# Mutational analysis of a minibinder against an Inovirus Gp2 family protein

The starting design was a helical, 91-residue minibinder that laid its fifth helix across an Inovirus Gp2 family protein from Rhizobiaceae. All structures and binding outcomes described here came from computation, not experiment.

Target sequence: MEFIYTESRKLQQAWVDFAKTFEPNFYVTLTDPTEPHLATMKEKLGRLCGRVDRAILGKKFARHLPEQRTDGIFFIEHVGSNIHAHGLLRVPKMSLDEFEALTKKQWHRVCRDGKYDLQEVYDCAGVASYCTKEITRYGFNPDQIAFTRDFMKEISN

Starting design: MSARKYLRSLFSDSDPMKEFEEIARKRGAEEARRLLAELVKELVKELGGKEAERVKKAYEKIEEDIKKSGRRRSYFSLVFSYLPQLYAALM

Predicted starting complex, target first:
């Protein structure tokens, strides 16, 4: 028990340290009460990020470097029922009110019955610790992590 | 530069995903996979003991999941999902 707890805490701390390197300024929680499937949730997150980037950067948003776009990590929980995505996002030079007005509207366009919460990140380590608590609890599944950069290279073969 | 120091530099205040992704963009995903394998090999040599075993196990998991994933996710996206696990093995 103690050994398992110690390794879980080391993994969580590594994720906290990693998340901090993205320098997130926003913590968003996106819920889809009707979505049971992880892959579909990731598709919706990609559509959201694309719509947000297009609104900020214009129709040629995809020509920008990844770090010039909405950039960060989603930690996905509750796969199978009432799926949640906790996003730690960096969006340069945007206020909380501006980002909320944009992303809440775009989320409801992507996910009609979806729920939305947004906070400004003041304590990145604390927020990241909260977001990463569940990924170490019941067997780590890398598919429950989605980087915004994953959405930028979704070219089918 | 030591393998441990290199891995820690990816977790600096800079963007470790950006740094590793640039290698793959310039040299291709197969070369980046080879470099990861080389990094792990050097880490195992540097560490020894229980730390080396944790790094080996973390890398085996990365490679196992890459094989299961096929072409569903990009190599770098899958690796970055496990990069913190590799780093945690050094703690």
């Amino acid at each position: 028990m103690e050994f398992i707890y110690t390794e879980s805490r080391k993994l969580q701390q590594a994720w906290v340290d990693f998340a901090k390197t993205f320098e997130p300024n926003f913590y968003v929680t996106l819920t889809d009460p009707t979505e049971p499937h992880l892959a579909t949730m990731k598709e919706k997150l990609g559509r959201l990020c694309g719509r947000v980037d297009r609104a900020i950067l214009g129709k040629k948003f995809a020509r920008h470097l990844p770090e010039q776009r909405t950039d960060g990590i989603f930690f996905i929980e509750h796969v199978g029922s009432n799926i949640h995505a906790h996003g730690l996002l960096r969006v340069p030079k945007m206020s909380l009110d501006e980002f909320e007005a944009l992303t809440k509207k775009q989320w409801h366009r992507v996910c009609r019955d979806g729920k939305y919460d947004l906070q400004e990140v003041y304590d990145c380590a604390g927020v990241a610790s909260y977001c990463t608590k569940e990924i170490t609890r019941y067997g780590f599944n890398p598919d429950q992590i989605a980087f915004t950069r994953d959405f930028m290279k979704e070219i089918s073969n | 530069m030591s393998a441990r120091k290199y891995l820690r530099s990816l977790f600096s205040d800079s963007d470790p995903m950006k740094e590793f992704e640039e290698i793959a963009r310039k040299r291709g995903a197969e070369e980046a996979r080879r470099l990861l394998a080389e990094l792990v090999k050097e880490l195992v040599k540097e560490l020894g003991g229980k730390e080396a075993e944790r790094v080996k196990k973390a890398y085996e998991k990365i490679e196992e999941d890459i094989k299961k994933s096929g072409r569903r996710r990009s190599y770098f996206s899958l690796v970055f999902s496990y990069l913190p696990q590799l780093y945690a093995a050094l703690m």

Binder Phe11, Met17, Phe80 and Pro84 covered an aromatic patch formed by target Trp15, Phe18, Phe22 and Phe147. Around it, binder Glu21 and Arg73 formed salt bridges with target Arg149 and Asp143, respectively, and binder Ser77 hydrogen-bonded to target Asp150.

Each candidate was compared with its parent, the best design up to that point. Residues belong to the binder unless labelled as the target's.

## Candidate 1

The p.Glu21Val/p.Leu83Ser candidate was expected to be a much weaker binder than the starting design. It could not be placed reliably on the target. Valine lacked the charge that had paired Glu21 with target Arg149. Leu83 had made no stable target contact, so any harm from serine may have come through the fold.

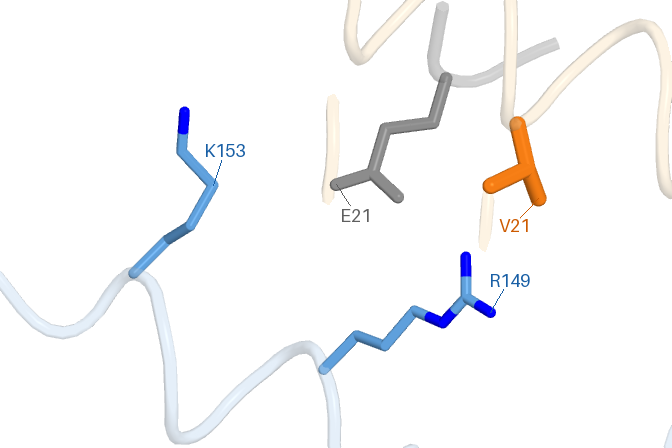
p.Glu21Val overlaid on the parent's pose, with the old side chain gray, the new one orange, and target Arg149 and Lys153 blue. These views use one predicted model apiece and draw its polar contacts as dashes; some don't hold up in repeat predictions, and the text doesn't count them.

## Candidate 2

With p.Phe11Tyr/p.Arg25Ile, a far weaker binder was predicted, and its orientation was uncertain. Phe11 had rested against target Asp17 and Phe18, while Arg25 only grazed target Pro66. Burying tyrosine's hydroxyl might have been costly, but the mutations were not tested separately.

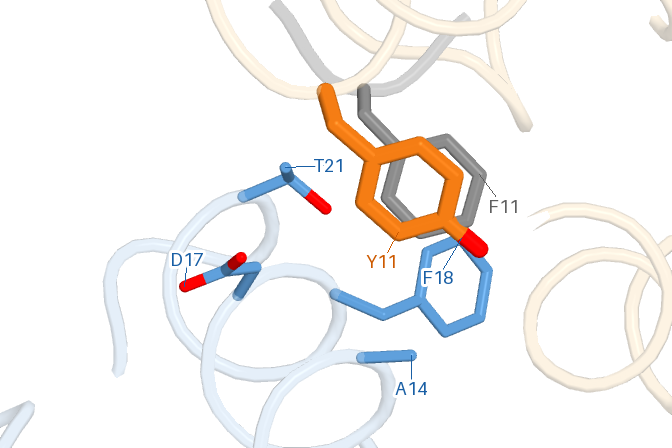
p.Phe11Tyr with target Ala14, Asp17, Phe18 and Thr21.

## Candidate 3

The p.Glu21Asp/p.Ala29Arg candidate was expected to be a stronger binder and became the parent. Aspartate, one methylene shorter than glutamate, kept the salt bridge from helix 2 to target Arg149. In helix 3, Arg29 just reached target Glu154, whereas alanine had had no regular partner. A like-charge approach between binder Arg54 and target Lys10 also disappeared. Better electrostatics may explain the gain, although neither mutation could be credited alone.

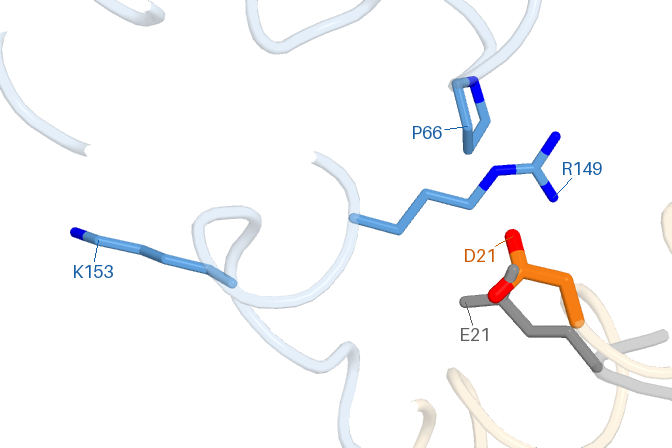
p.Glu21Asp with target Pro66, Arg149 and Lys153.

## Candidate 4

Introducing p.Asp65Arg/p.Tyr75Arg was predicted to give a much weaker binder. In helix 4, Arg65 retained contact with target Pro142, adding a hydrogen bond to target Asn141 and a salt bridge to target Asp143. Arg75, however, lost tyrosine's packing and backbone hydrogen bond with target Glu154, which now paired with binder Arg29. Arg73 and Ser74 also lost contacts, suggesting that disruption around the start of helix 5 outweighed the new charge pairs.

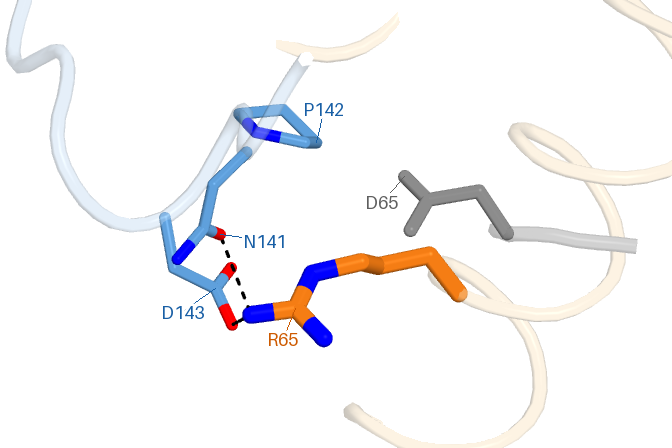
p.Asp65Arg with target Asn141, Pro142 and Asp143.

## Candidate 5

The mutations p.Ser77Val/p.Phe80Asp yielded a far weaker predicted binder, with no dependable placement. Valine lacked the hydroxyl that had bonded to target Asp150. Aspartate put a charge where Phe80 had met target Phe18 and Phe147, probably a poor match for those nonpolar rings.

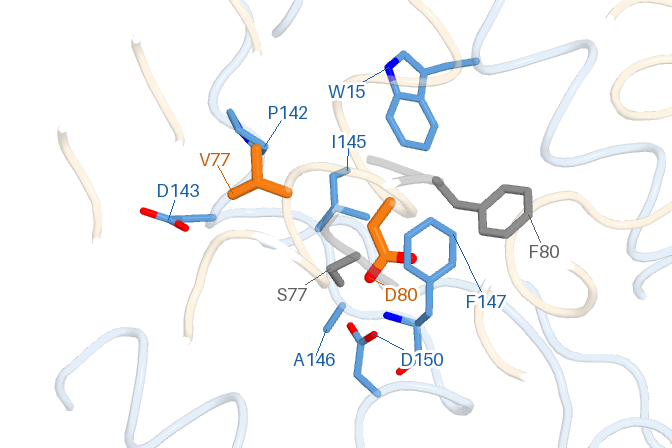
p.Ser77Val/p.Phe80Asp overlaid on the parent's pose, with target residues including Trp15, Phe147 and Asp150.

## Candidate 6

For p.Arg73Tyr/p.Tyr75Trp, the expectation was a much weaker binder. Loop residue Arg73 had lain against target Pro142 and formed a salt bridge with target Asp143; neutral tyrosine merely brushed the latter. The bulkier Trp75 lost its predecessor's hold on target Glu154. A new hydrogen bond from Tyr87 to target Asp17 apparently did not compensate.

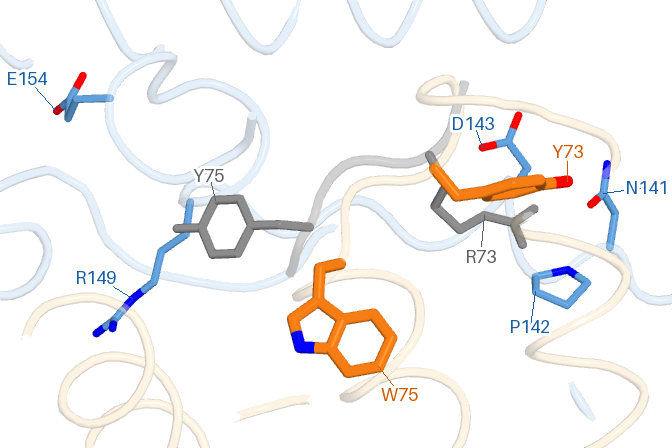
p.Arg73Tyr/p.Tyr75Trp with target Asn141, Pro142, Asp143, Arg149 and Glu154.

## Candidate 7

The p.Asp21Tyr/p.Ala88Gly candidate was expected to be a far weaker binder, and no reliable complex emerged. Tyrosine removed the negative charge facing target Arg149. Glycine removed the methyl group that had touched target Lys10 and Leu11, and may also have loosened helix 5.

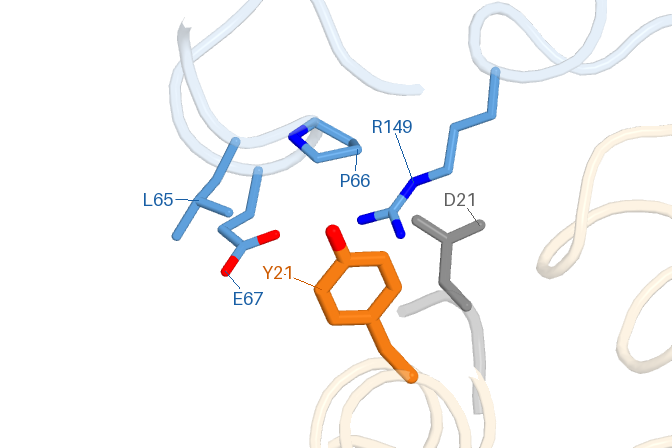
p.Asp21Tyr with target Leu65, Pro66, Glu67 and Arg149.

## Candidate 8

With p.Met17Leu/p.Lys18Arg, a stronger binder was predicted, and both helix 2 mutations were carried into the new parent. Leu17 kept methionine's contact with target Phe22 but not with target Phe18. Lys18 had simply rested against target Glu67, whereas Arg18 formed a salt bridge with it. Arginine's longer reach and broad guanidinium group plausibly helped, although its contribution was not isolated.

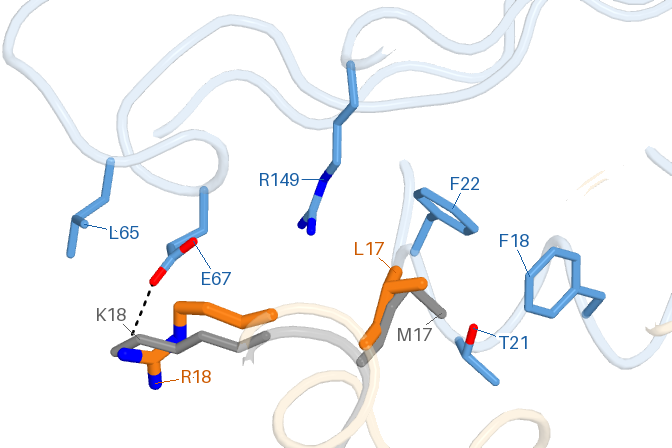
p.Met17Leu/p.Lys18Arg with target residues including Phe18, Phe22 and Glu67.

## Candidate 9

Adding p.Ser77Thr/p.Gln85Leu was expected to produce a much weaker binder. Thr77 preserved the hydrogen bond to target Asp150 and added one involving the backbone. Leu85, like glutamine, lay against target Leu11 and Phe140. These helix 5 contacts did not explain the decline.

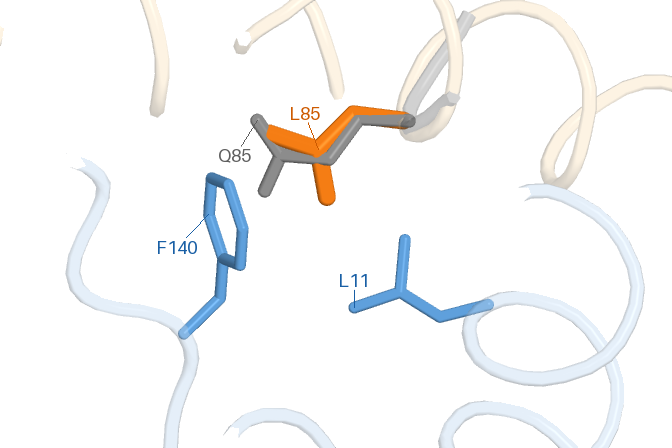
p.Gln85Leu with target Leu11 and Phe140.

## Candidate 10

The p.Arg72Tyr/p.Tyr75Phe candidate was modelled as a far weaker binder. Tyr72 gave up arginine's salt bridge to target Asp143, and Phe75, lacking the hydroxyl, only skimmed target Glu154. The salt bridge from Asp21 to target Arg149 also disappeared, as did contacts from Arg25 to target Ile155 and from Met91 to target Ala14, suggesting a disturbance well beyond the mutated sites.

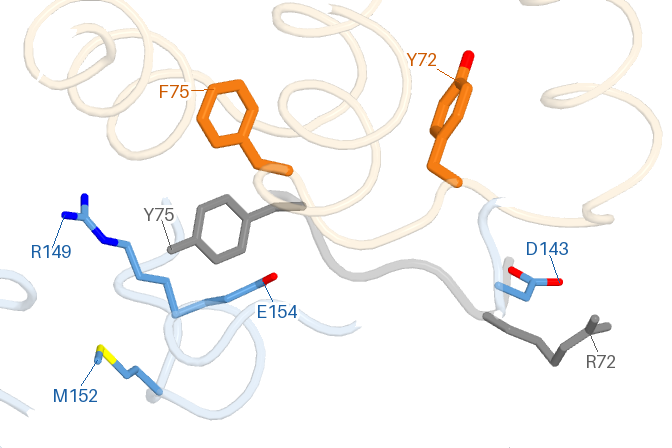
p.Arg72Tyr/p.Tyr75Phe with target Asp143, Arg149, Met152 and Glu154.

## Candidate 11

For p.Asp21Ser/p.Ser81Lys, a much weaker binder was expected. Ser21 exchanged the salt bridge with target Arg149 for a hydrogen bond. Ser81 had lightly touched target Trp15, Phe140, Pro142 and Phe147; lysine leaned on target Pro142 and paired with target Asp143. The binder shifted, and Arg73, Gln85 and Met91 lost contacts, perhaps because lysine was too large for the site.

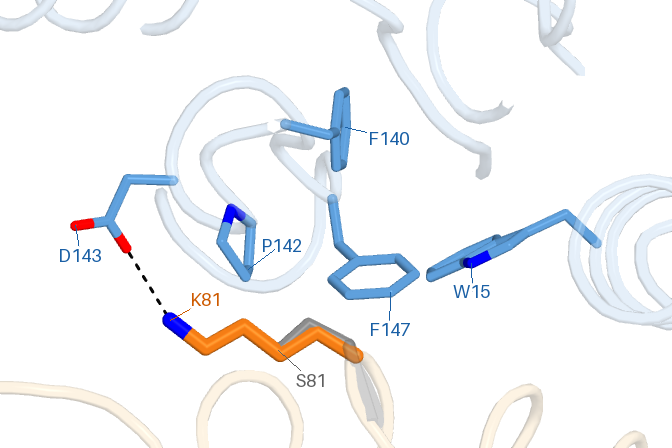
p.Ser81Lys with target Trp15, Phe140, Pro142, Asp143 and Phe147.

## Candidate 12

The pair p.Ser12Asn/p.Phe80Met gave a far weaker predicted binder. Position 12 in helix 1 remained in marginal contact with target Thr21, and Met80 still met target Phe18 and Phe147. The unchanged partners offered no explanation, although flexible methionine may have fitted those rings less well than phenylalanine.

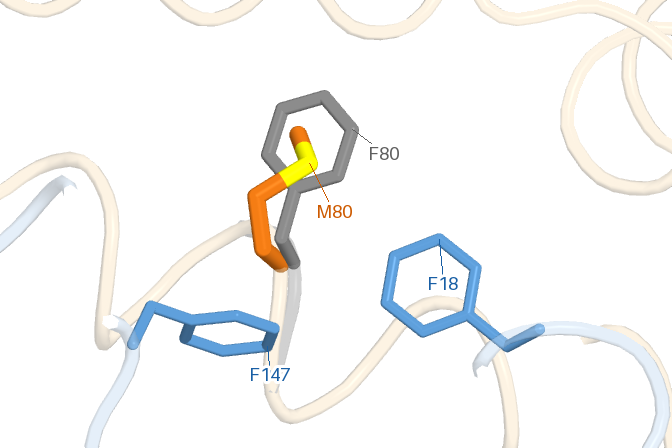
p.Phe80Met with target Phe18 and Phe147.

## Candidate 13

The p.Leu35Glu/p.Ser77Thr candidate was expected to be a much weaker binder. Neither residue at position 35 engaged the target consistently, and Thr77 kept the hydrogen bond to target Asp150, so the contacts revealed no cause. Glutamate might have destabilized helix 3, or branched threonine might have strained helix 5.

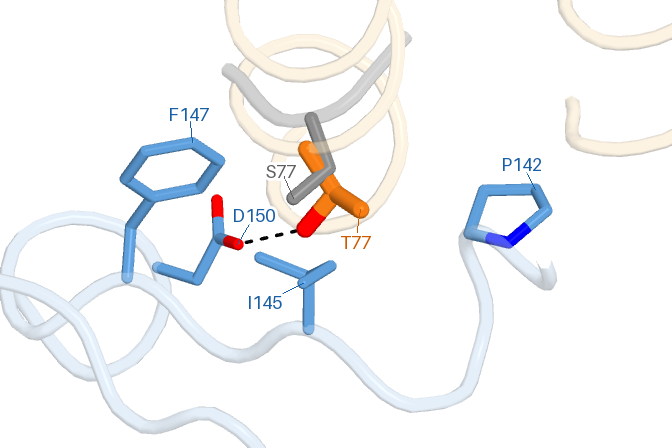
p.Ser77Thr with target Pro142, Ile145, Phe147 and Asp150.

## Candidate 14

Combining p.Asp21Ser/p.Gln85Leu was predicted to make a far weaker binder. Ser21 scarcely reached target Arg149, forfeiting the salt bridge, while Leu85 retained target Leu11 but lost target Phe140. Ser77 gained a backbone hydrogen bond to target Asp150, apparently too little to offset these losses.

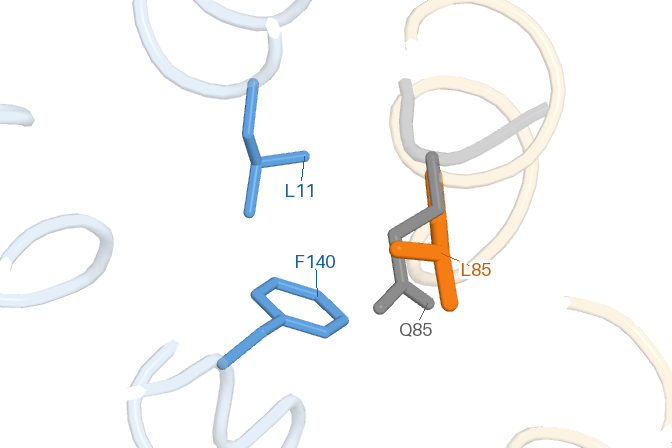
p.Gln85Leu with target Leu11 and Phe140.

## Candidate 15

With p.Leu10Ile/p.Asp21Ser, the design was expected to be a much weaker binder. Ile10, like leucine, only grazed target Phe18 and Thr21. Ser21 offered target Arg149 a hydrogen bond in place of the salt bridge, and Ser77 again gained its backbone bond. Lost charge was a likely cause, consistent with every neutral replacement at position 21, though none was tested alone.

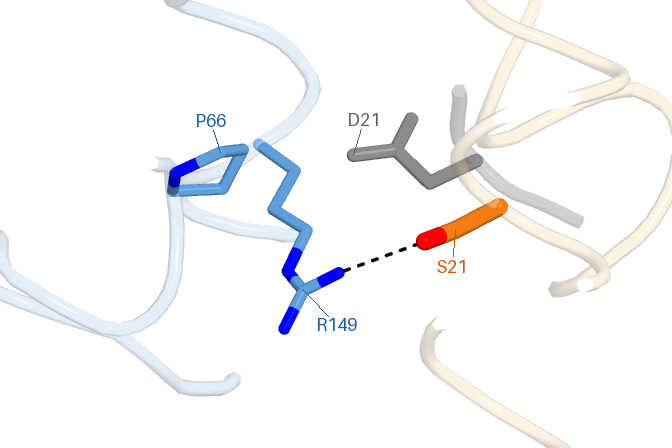
p.Asp21Ser with target Pro66 and Arg149.

## Candidate 16

The prediction for p.Asp13Ser/p.Leu17Phe was a far weaker binder. Loop position 13 stayed at the fringe of target Thr21. Phe17 extended leucine's contact with target Phe22 to target Phe18 and Arg149. The broader contact did not account for the result; crowding by the ring or a change in the loop might have contributed.

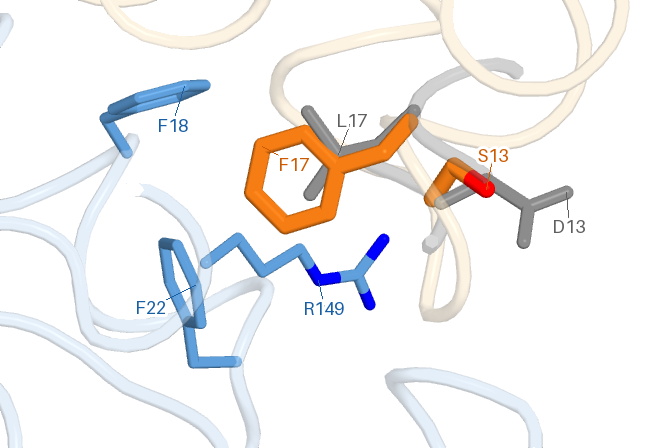
p.Asp13Ser/p.Leu17Phe with target Phe18, Phe22 and Arg149.

## Candidate 17

The p.Arg72His/p.Phe80Gln candidate was expected to be a much weaker binder. Shorter, largely neutral histidine lost the salt bridge to target Asp143, and polar Gln80 made only glancing contact with target Phe18 and Phe147. Arg73, Ser74 and Phe76 also lost contacts, and Arg73 approached the like-charged target Lys42. New contacts from Asp15 to target Arg149 and from Pro16 to target Phe18 seemingly could not compensate.

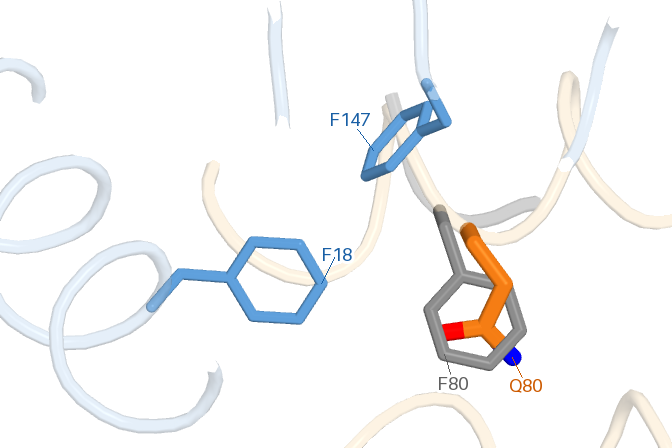
p.Phe80Gln with target Phe18 and Phe147.

## Final design

Candidate 8 was the best design overall. It carried p.Met17Leu/p.Lys18Arg/p.Glu21Asp/p.Ala29Arg and was expected to be a much stronger binder than the starting design, with a confidently predicted interface.

Final sequence: MSARKYLRSLFSDSDPLREFDEIARKRGREEARRLLAELVKELVKELGGKEAERVKKAYEKIEEDIKKSGRRRSYFSLVFSYLPQLYAALM

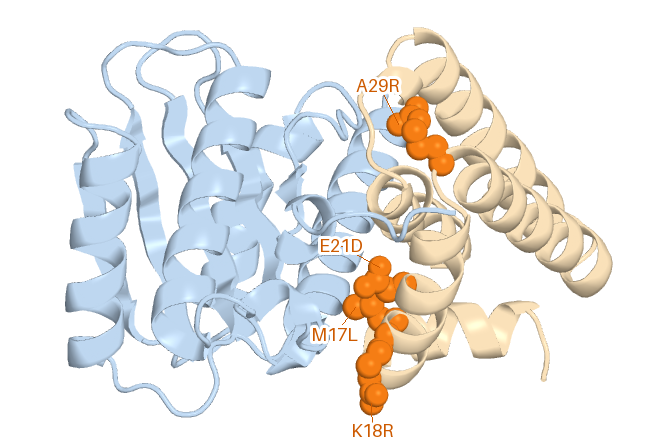
The final complex, with the target pale blue, the binder pale orange and side chains differing from the start as orange spheres.

## What the predictions favored

The predictions favored a nonpolar core ringed by complementary charges. At the core, Phe11, Leu17, Phe76, Phe80 and Pro84 covered the target's aromatic patch, with an aromatic ring apparently preferred at position 80 and a medium-sized hydrophobic side chain at 17. Gln85, Tyr87, Ala88 and Met91 extended the interface along the target helix bearing Lys10 to Ala14.

At the rim, the favored arrangement placed an acid at position 21 opposite target Arg149, arginine at 18 opposite target Glu67, and arginines at 72 and 73 opposite target Asp143. It also kept Tyr75 against target Glu154, Ser74 and Ser77 bonded to target Asp150, and a small residue at 81.

Because mutations came in pairs, these preferences remained inferences. The predictions argued against neutralizing positions 21, 72 or 73, replacing Tyr75 or Phe80, branching position 77, or placing leucine at 85. They also cautioned against gaining a new salt bridge at the expense of established contacts.